A tyrosine on one of the target's helices stands at the center of this site, offering a broad aromatic face among leucines, lysines and acidic side chains. The target is a hydrogenase maturation protease from a Candidatus Aenigmatarchaeota archaeon, possibly a single domain of it, and the binder is a nanobody. All structures and binding effects described here are computed rather than measured, and may be mistaken.

Target sequence: MKIYAFGNPILRKDSLALRVAERLKKKFPAIEFKEFDTAEDLEGEALYVMDVAEGIEEVKLIENLDLVETRKIFSLHDYDLSYELKLLKKIGKIKKVFLICIPAGMEEDEAMKQVESQIHLILKK

Starting nanobody: QVQLQESGGGLVQPGGSLRLSCAASGFTLSGGPARWYRQAPGEEREFVAFILSSGSYTNYADSVKGRFTISRDNGKNTLYLQMNSLKPEDTAVYFCVALVNFNDASWGQGTQVTVSS

The predicted pose of the binder on its target:
Amino acid sequence: MKIYAFGNPILRKDSLALRVAERLKKKFPAIEFKEFDTAEDLEGEALYVMDVAEGIEEVKLIENLDLVETRKIFSLHDYDLSYELKLLKKIGKIKKVFLICIPAGMEEDEAMKQVESQIHLILKK
Amino acid sequence: QVQLQESGGGLVQPGGSLRLSCAASGFTLSGGPARWYRQAPGEEREFVAFILSSGSYTNYADSVKGRFTISRDNGKNTLYLQMNSLKPEDTAVYFCVALVNFNDASWGQGTQVTVSS
């Protein structure tokens, strides 16, 4: 299982997903945590992505990308990750997407706890 | 009618450069992500480069990193691929693809790039 963390390491709030991923590597050695890199890393049967967002108070797992817009969940980065993931689905490069949204400004230890809980739910599926 | 049209391909010697263009009509490129793919004869389409809606977030296949640059000119509604230090293994038909109005993907028709001595 591979989980991609998306963020901007220069902006502290936008690097939270990257920092959480680094800590989770120690707890889940069978899970590969990667910083978003190449499009070949975004191809396959299922894609798991962590990103920091506004408009939420708790970590959320989103499997239906249309819910991001409907629920007014906004990435802190000036790109729209949900649009990229939708493009990849439309051209057949991925079949399923699981987006783990981390509230902007959440304390890192709390983000760790909540993301860990979402990972356990994903593993039971 | 929504359309993507590639241009700028051709024959070039190893070490040479080409600039590919992908002009969009019927929709606006600046609102969404776009990608370049390539396909050599008998091969599957291979990812080359992507650019997110911001234009400042780009990434590349390992085989082209440092040689190719993707960019976008919103005033011309056009995506570009600057290809430097070309190698024979870069020979392929190059396709652009973009998300249209958040609902659909559109592919271009392709432009041939041939790198040969």
């Amino acid at each position: 299982m591979k989980i991609y963390a998306f963020g901007n390491p220069i902006l502290r709030k936008d690097s939270l997903a990257l920092r959480v991923a680094e800590r989770l590597k120690k707890k889940f050695p069978a899970i590969e945590f990667k910083e978003f890199d190449t499009a070949e890393d975004l191809e396959g049967e299922a894609l798991y992505v962590m990103d920091v967002a506004e408009g939420i108070e708790e970590v959320k797992l989103i499997e239906n990308l249309d819910l991001v817009e409907t629920r007014k969940i906004f990435s802190l980065h000036d790109y729209d990750l949900s649009y990229e993931l939708k493009l990849l689905k439309k051209i057949g490069k991925i079949k399923k997407v699981f987006l783990i949204c981390i509230p902007a400004g959440m304390e890192e230890d709390e983000a760790m706890k909540q993301v860990e809980s979402q990972i356990h739910l994903i593993l039971k599926k | 009618q929504v359309q993507l049209q590639e241009s700028g391909g051709g024959l070039v010697q190893p070490g040479g450069s080409l600039r590919l263009s992908c002009a969009a009509s019927g929709f606006t490129l600046s609102g969404g992500p776009a990608r370049w793919y390539r396909q050599a004869p008998g091969e599957e389409r291979e990812f080359v480069a992507f650019i997110l809606s911001s234009g400042s977030y780009t990434n590349y296949a390992d085989s082209v990193k440092g040689r190719f640059t993707i960019s976008r000119d919103n005033g011309k509604n056009t995506l570009y691929l600057q290809m430097n230090s070309l190698k024979p293994e870069d020979t392929a038909v190059y396709f652009c693809v973009a998300l249209v109005n958040f609902n659909d993907a559109s592919w271009g028709q392709g432009t041939q790039v041939t790198v040969s001595s």

Numbering is sequential along each chain, without an antibody scheme. The starting nanobody lays CDR1 and CDR3 against the helix bearing the target's Y83, E84, K86 and L87, while CDR2 reaches the target's loops around F36 and D78. Replaced residues always belong to the binder, and their contact partners to the target. Each design modifies the running best, initially this starting sequence.

The first design makes A98→I, L99→A and F102→M in CDR3. A98 grazes L87, L99 lies against Y83 and L87, and F102 meets Y83 while its backbone hydrogen-bonds to K86. It scores far below the start, with no reliable binding arrangement. Shrinking one hydrophobic side chain and removing a ring may leave Y83 poorly covered.

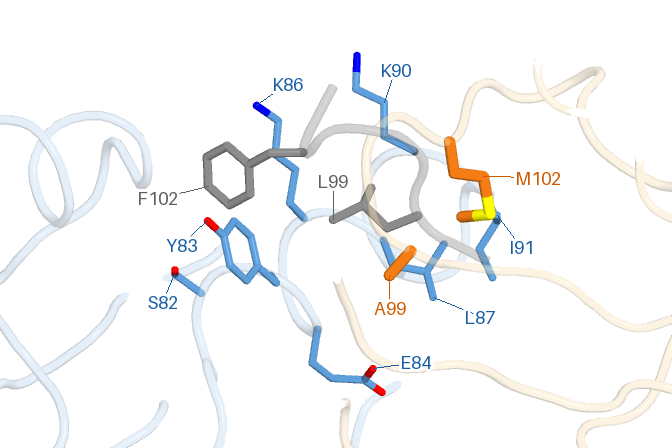
F102→M and L99→A overlaid on the earlier pose near Y83, K86 and L87, with old side chains gray, new ones orange and target residues blue. Throughout, dashed lines are the polar contacts of just the one model drawn; the text goes by what most predictions agree on, which may be fewer bonds.

In CDR2, L52→K, S54→D and Y57→W alter residues resting on E84, D78 and F6, respectively. Predicted affinity is essentially unchanged, and the start is retained. K52 forms salt bridges with D78 and D80, but D54 and W57 find no lasting partner, so gains and losses may cancel.

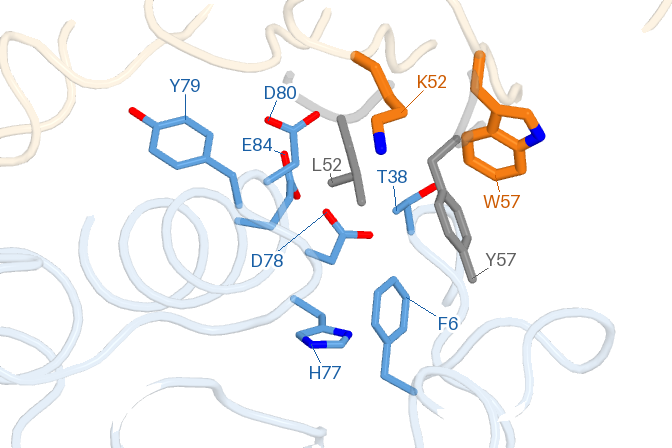
L52→K and Y57→W with the target's F6, D78, D80 and E84.

The next design combines F50→L and L52→S in CDR2 with L99→E and N103→L in CDR3. The old residues touch F36, E84, the Y83–L87 pair and, by a backbone hydrogen bond, K90. Predicted affinity falls steeply, and no convincing pose emerges. Placing a carboxylate on a hydrophobic patch is one plausible cost.

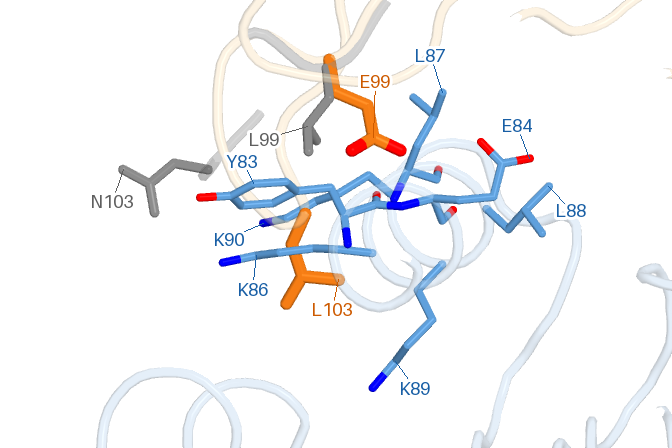
L99→E and N103→L superimposed on the earlier pose near Y83, L87 and K90.

F50→L appears again, now with L52→N, V100→T and F102→P. F50 contacts F36, L52 contacts E84, V100 has no regular partner, and F102 meets Y83 and K86. This design scores far above the start and becomes the running best. The binder shifts: L50 settles against T38 and Y79, and N52 hydrogen-bonds to the backbone of D78, while T100 stays free and P102 only brushes K86. A better seating of CDR2 on the target's loops may explain the gain, though no single replacement can claim it.

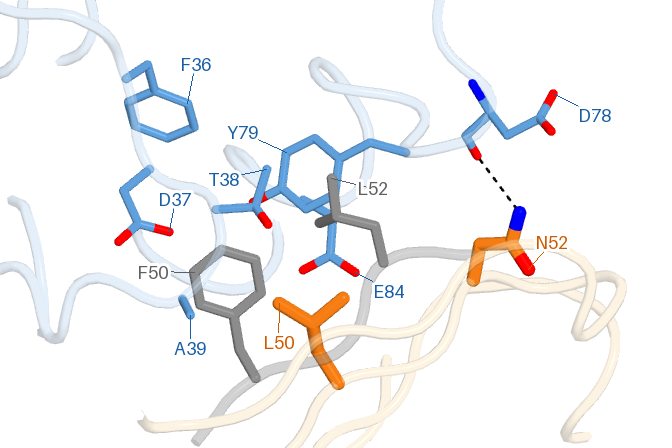
F50→L and L52→N among the target's F36, T38, D78, Y79 and E84.

S56→G in CDR2 accompanies A98→P and A105→V in CDR3. S56 and A98 lightly touch D78 and L87, and A105 sits against K90. The result is far below the running best and lacks a dependable pose. These modest contacts hardly explain the loss; proline and glycine may alter loop shape.

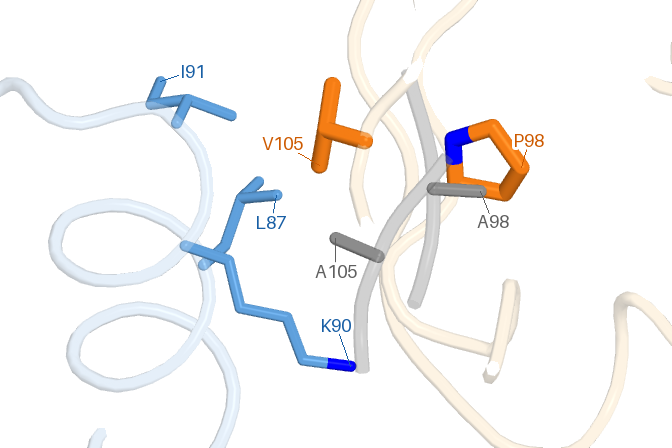
A105→V and A98→P beside the target's L87, K90 and I91.

Another design carries N52→S, N59→L and V97→L. In CDR2, N52 bonds to the D78 backbone, and N59 bonds to T38 and touches A39; V97 in CDR3 skims L87 and I91. Predicted affinity decreases sharply. L59 lies along D37, T38 and A39, and L97 reaches L87 and I91, but S52 merely grazes D80. The added packing apparently cannot make up for the two amides' hydrogen bonds.

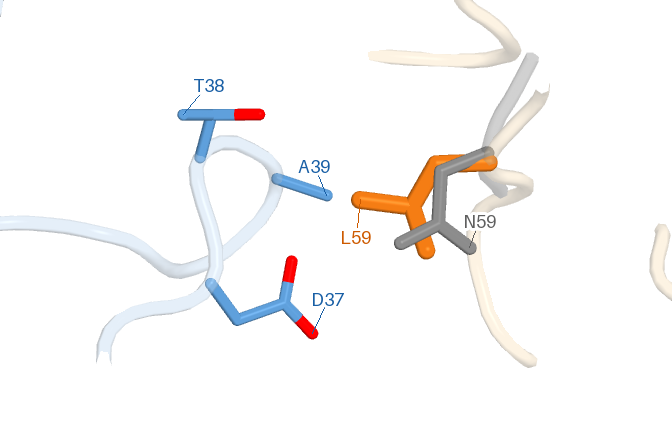
N59→L next to the target's D37, T38 and A39.

L50→M, Y57→R, N59→H and A98→L follow. L50 rests on T38 and Y79; Y57 bonds to T38 and covers it, D78 and Y79; N59 meets T38 and A39; A98 skims L87. The design scores below the running best. R57 pairs with D78 and E84, M50 moves to E84, H59 bonds to the D37 backbone, and L98 remains peripheral. The salt bridges may not repay the loss of packing on Y79 and of the binder's N52 hydrogen bond.

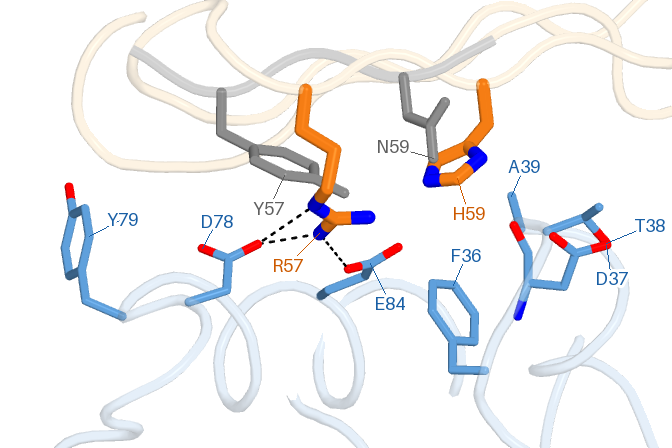
Y57→R and N59→H near the target's D37, T38, D78, Y79 and E84.

R35→E in CDR1 joins P102→W and N103→D in CDR3. R35 forms a salt bridge with E84 and lies on L87 and L88, P102 barely reaches K86, and the N103 backbone bonds to K90. Predicted affinity increases, making this the running best. W102 spreads over L65, D66, E69, S82, Y83 and K86 and hydrogen-bonds to D66. D103 keeps the K90 bond and adds a salt bridge with K86. These gains probably outweigh the like charges now adjacent, the binder's E35 by E84 and its D103 by D66.

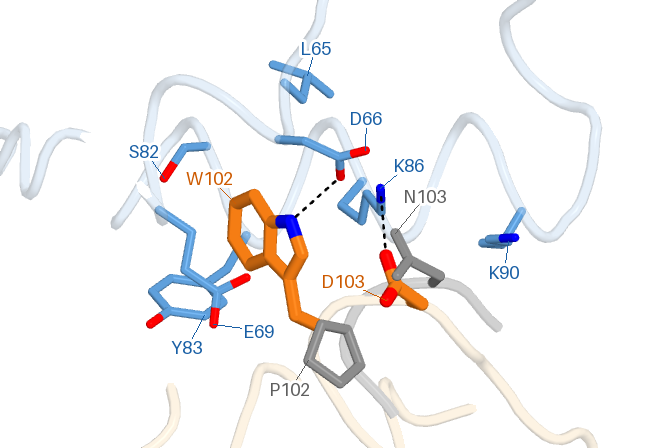
P102→W and N103→D with the target's L65, D66, E69, Y83, K86 and K90.

Next come G31→L in CDR1, where glycine brushes Y83, and L50→A and Y57→H, where leucine meets Y79 and tyrosine covers H77, D78 and Y79. The design scores far below the running best. L31 adds little, A50 loses contact, H57 keeps only Y79, and the binder's N59 loses its bonds to the target backbone. Smaller side chains seem to loosen CDR2's hold.

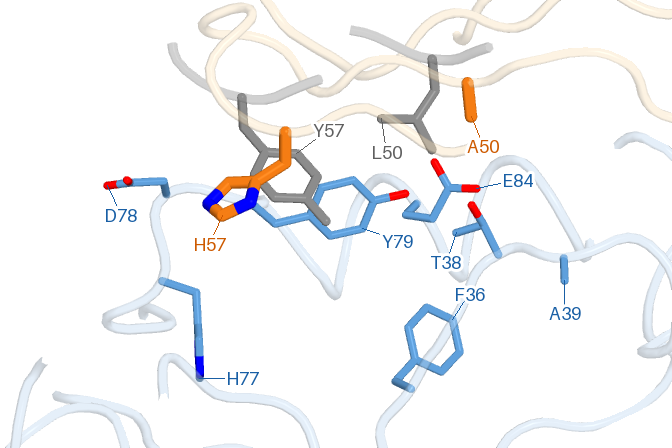
Y57→H and L50→A near the target's H77, D78 and Y79.

P33→V and E35→F in CDR1 are paired with W102→H and D104→V. P33 lies on Y83 and L87, E35 on L87 near E84, and W102 between D66 and Y83, while D104 grazes K90. A large decrease in predicted affinity follows, with no trustworthy pose. Histidine offers less surface than tryptophan, but the CDR1 replacements could matter as much.

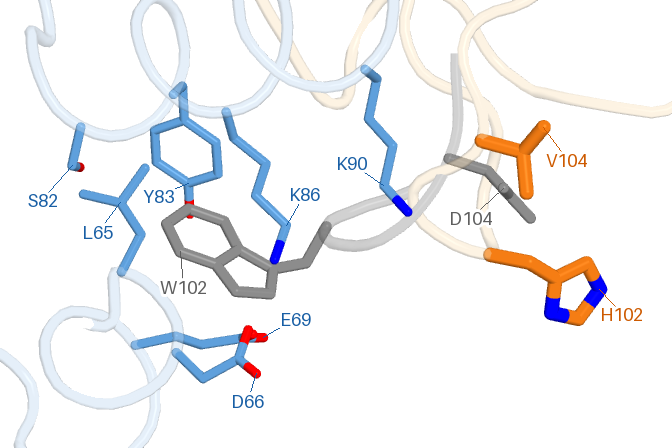
W102→H and D104→V placed on the earlier pose near D66, Y83, K86 and K90.

With E35→D, N52→L and Y57→V, the contacts concerned are L87, the D78 backbone and the H77–Y79 loop, respectively. This combination scores far lower than the running best. D35 loses L87 yet stays near the charge of E84, L52 lies against acidic D78, D80 and E84 without a hydrogen bond, and V57 scarcely reaches D78. The binder's L50 also leaves Y79, suggesting that the loop contacts depend on one another.

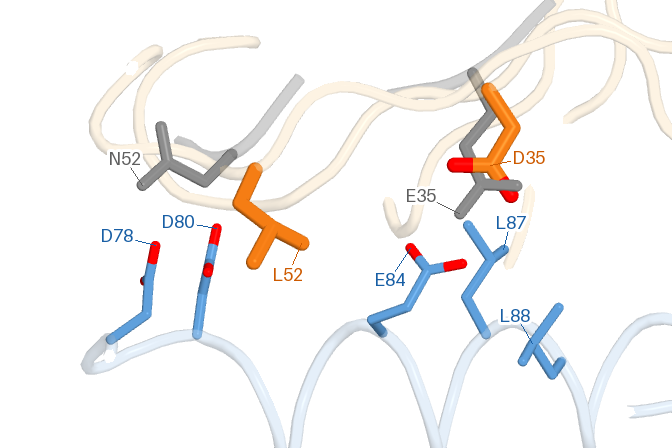
N52→L and E35→D beside the target's D78, D80, E84 and L87.

E35→R and W102→P restore earlier residues, alongside L99→P. E35 touches L87, W102 spans the surface from L65 to K86, and L99 covers Y83, K86 and L87. Predicted affinity drops heavily, and the complex has no credible arrangement. Since the running best once had R35 and P102, suspicion falls mainly on proline at 99, which removes leucine's reach and constrains the backbone.

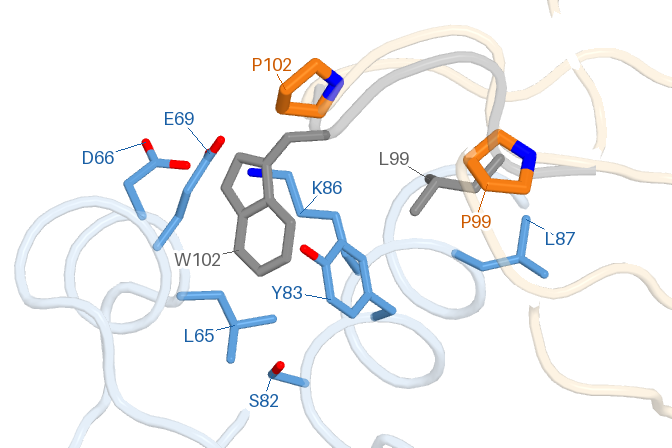
W102→P and L99→P overlaid on the earlier pose near D66, Y83, K86 and L87.

L50→W, Y57→F and W102→L redistribute bulk among residues touching Y79, the H77–Y79 loop and the surface around D66 and Y83. The design scores about level with the running best, which stays. W50 reaches F36, A39, Y79 and E84, hydrogen-bonding to the last, and F57 retains D78 and Y79. L102 keeps E69, Y83 and a backbone bond to K86. The larger residue at 50 may compensate for the smaller one at 102.

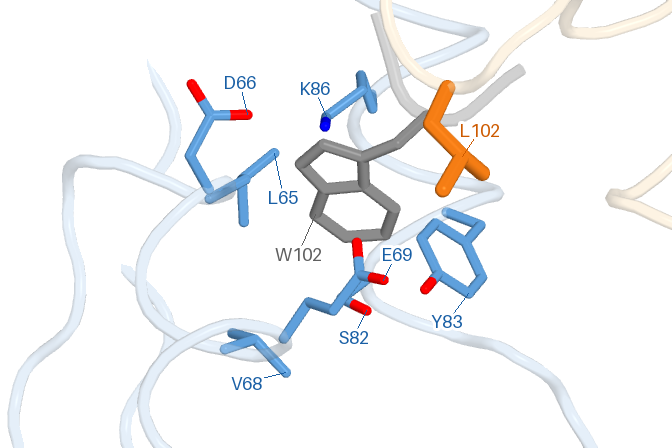
W102→L among the target's L65, D66, E69, Y83 and K86.

E35→R and W102→P return, this time with D103→G. E35 sits by E84 and L87, W102 bonds to D66 amid broad packing, and D103 engages K86 and K90. Predicted affinity decreases. R35 regains its salt bridge with E84, but P102 makes no sustained contact and G103 only skims K90. The recovered ion pair appears to be worth less than the CDR3 contacts given up.

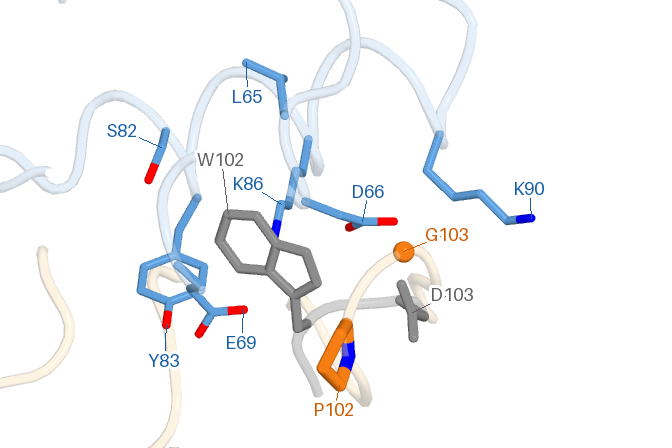
W102→P and D103→G near the target's D66, Y83, K86 and K90.

The set L50→N, Y57→I, L99→A and D103→G involves both CDR2's contacts with H77–Y79 and CDR3's with Y83, K86, L87 and K90. It scores far below the running best, without a well-defined pose. Thinning both patches together plausibly leaves too little to anchor the binder.

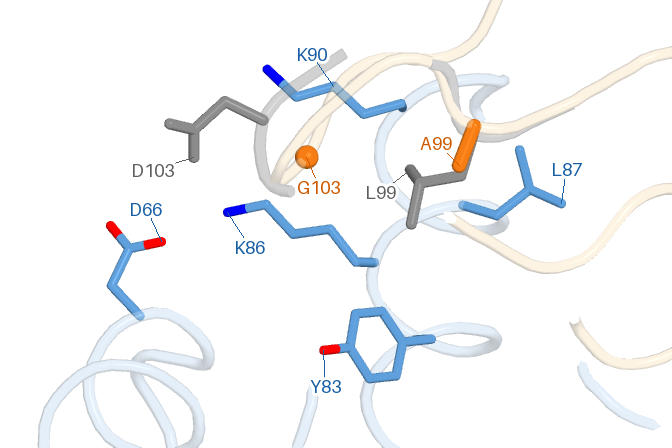
D103→G and L99→A superimposed on the earlier pose near Y83, K86, L87 and K90.

G31→E and D104→S alter residues that graze Y83 and K90. With them come Y57→G, at the H77–Y79 loop, and N59→S, where asparagine bonds to T38 and the backbones of D37 and A39. Predicted affinity decreases greatly. E31 and S104 remain marginal, G57 touches nothing consistently, and S59 seems too short to keep the hydrogen bonds. The loss therefore probably lies in CDR2.

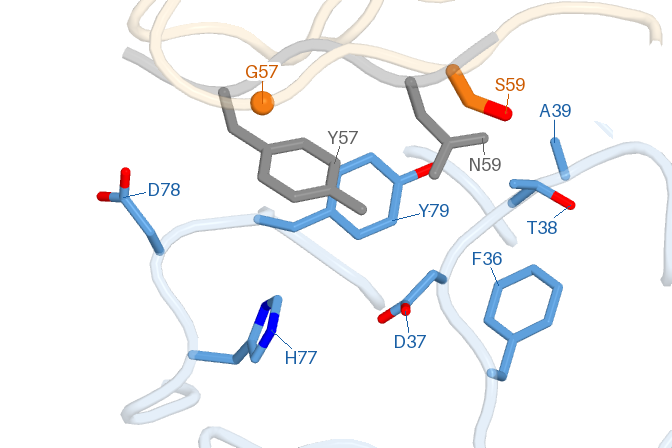
N59→S and Y57→G with the target's D37, T38, A39, D78 and Y79.

Y57→V, N59→K and L99→R replace residues contacting H77–Y79, D37–A39 and the Y83, K86 and L87 patch. This design falls far below the running best and yields no reliable pose. Lysine cannot accept hydrogen bonds as asparagine does, and arginine would bring positive charge near K86; either could contribute.

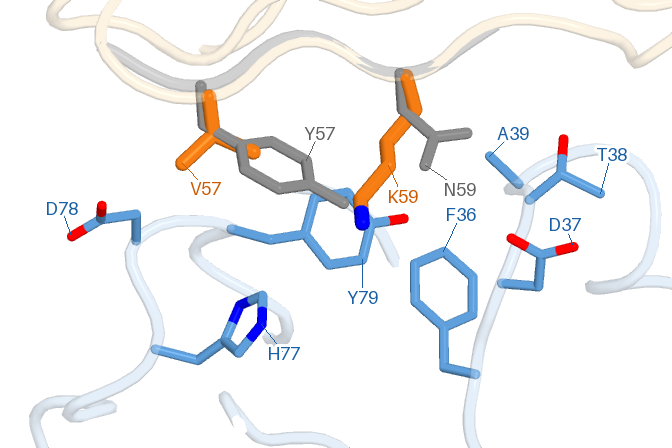
N59→K and Y57→V placed on the earlier pose near D37, T38, A39 and Y79.

P33→V, L50→Y, N59→P and V97→I act on contacts with Y83 and L87, with Y79, with D37–A39, and faintly with L87 and I91. Predicted affinity is much lower, and the placement is uncertain. Proline at 59 lacks the hydrogen-bonding amide, a likelier problem than bulk at 50, where an earlier design accommodates tryptophan.

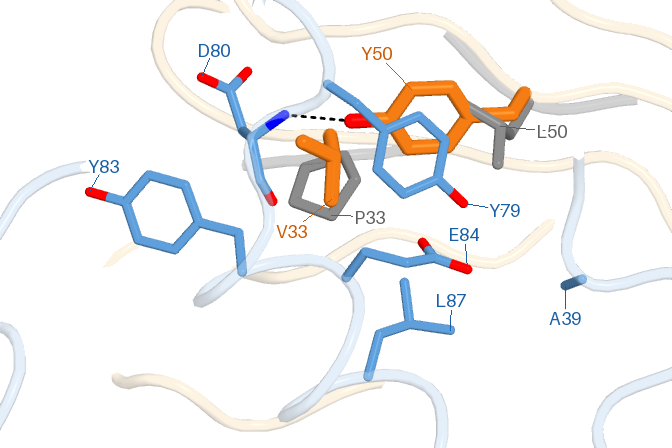
P33→V and L50→Y near the target's Y79, Y83, E84 and L87.

The best design overall carries R35→E, F50→L, L52→N, V100→T, F102→W and N103→D. It scores far above the start, with moderate confidence in its modelled interface.

Final nanobody: QVQLQESGGGLVQPGGSLRLSCAASGFTLSGGPAEWYRQAPGEEREFVALINSSGSYTNYADSVKGRFTISRDNGKNTLYLQMNSLKPEDTAVYFCVALTNWDDASWGQGTQVTVSS

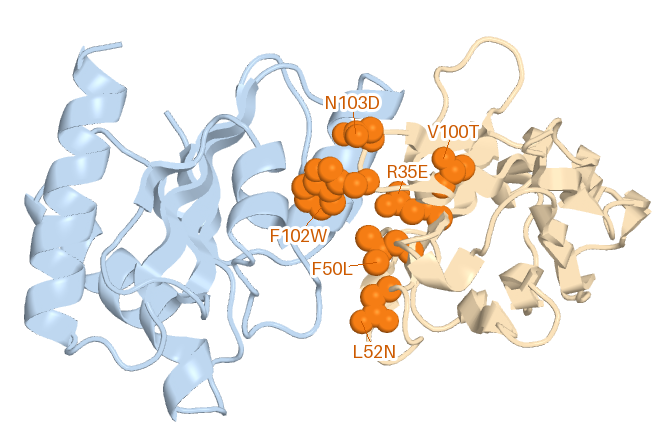
The whole final complex, with the target pale blue, the binder pale orange and side chains that differ from the start as orange spheres.

The predictions favor a binder that holds both the target's helical face and its loops, although combined replacements leave individual contributions uncertain. On the helices, they favor compact hydrophobic residues, the binder's P33 and L99, over the target's Y83 and L87; every design replacing either loses its pose. A large hydrophobic side chain at binder position 102 suits the surface between the target's D66 and Y83, and aspartate at 103 complements its K86. The binder's framework Y37 and W107 cover the target's I91.

On the loops, the predictions favor leucine or perhaps tryptophan at binder position 50 and a six-membered aromatic ring at 57, both against the target's Y79. Asparagines at 52 and 59 supply hydrogen bonds to the target's D78 backbone and D37–A39 stretch. The replacements to avoid are those that shrink these packing residues, remove the amides, or put charge or proline at 99. Extra salt bridges to the target's D78 or E84 do not appear to be enough to raise predicted affinity when packing is lost with them.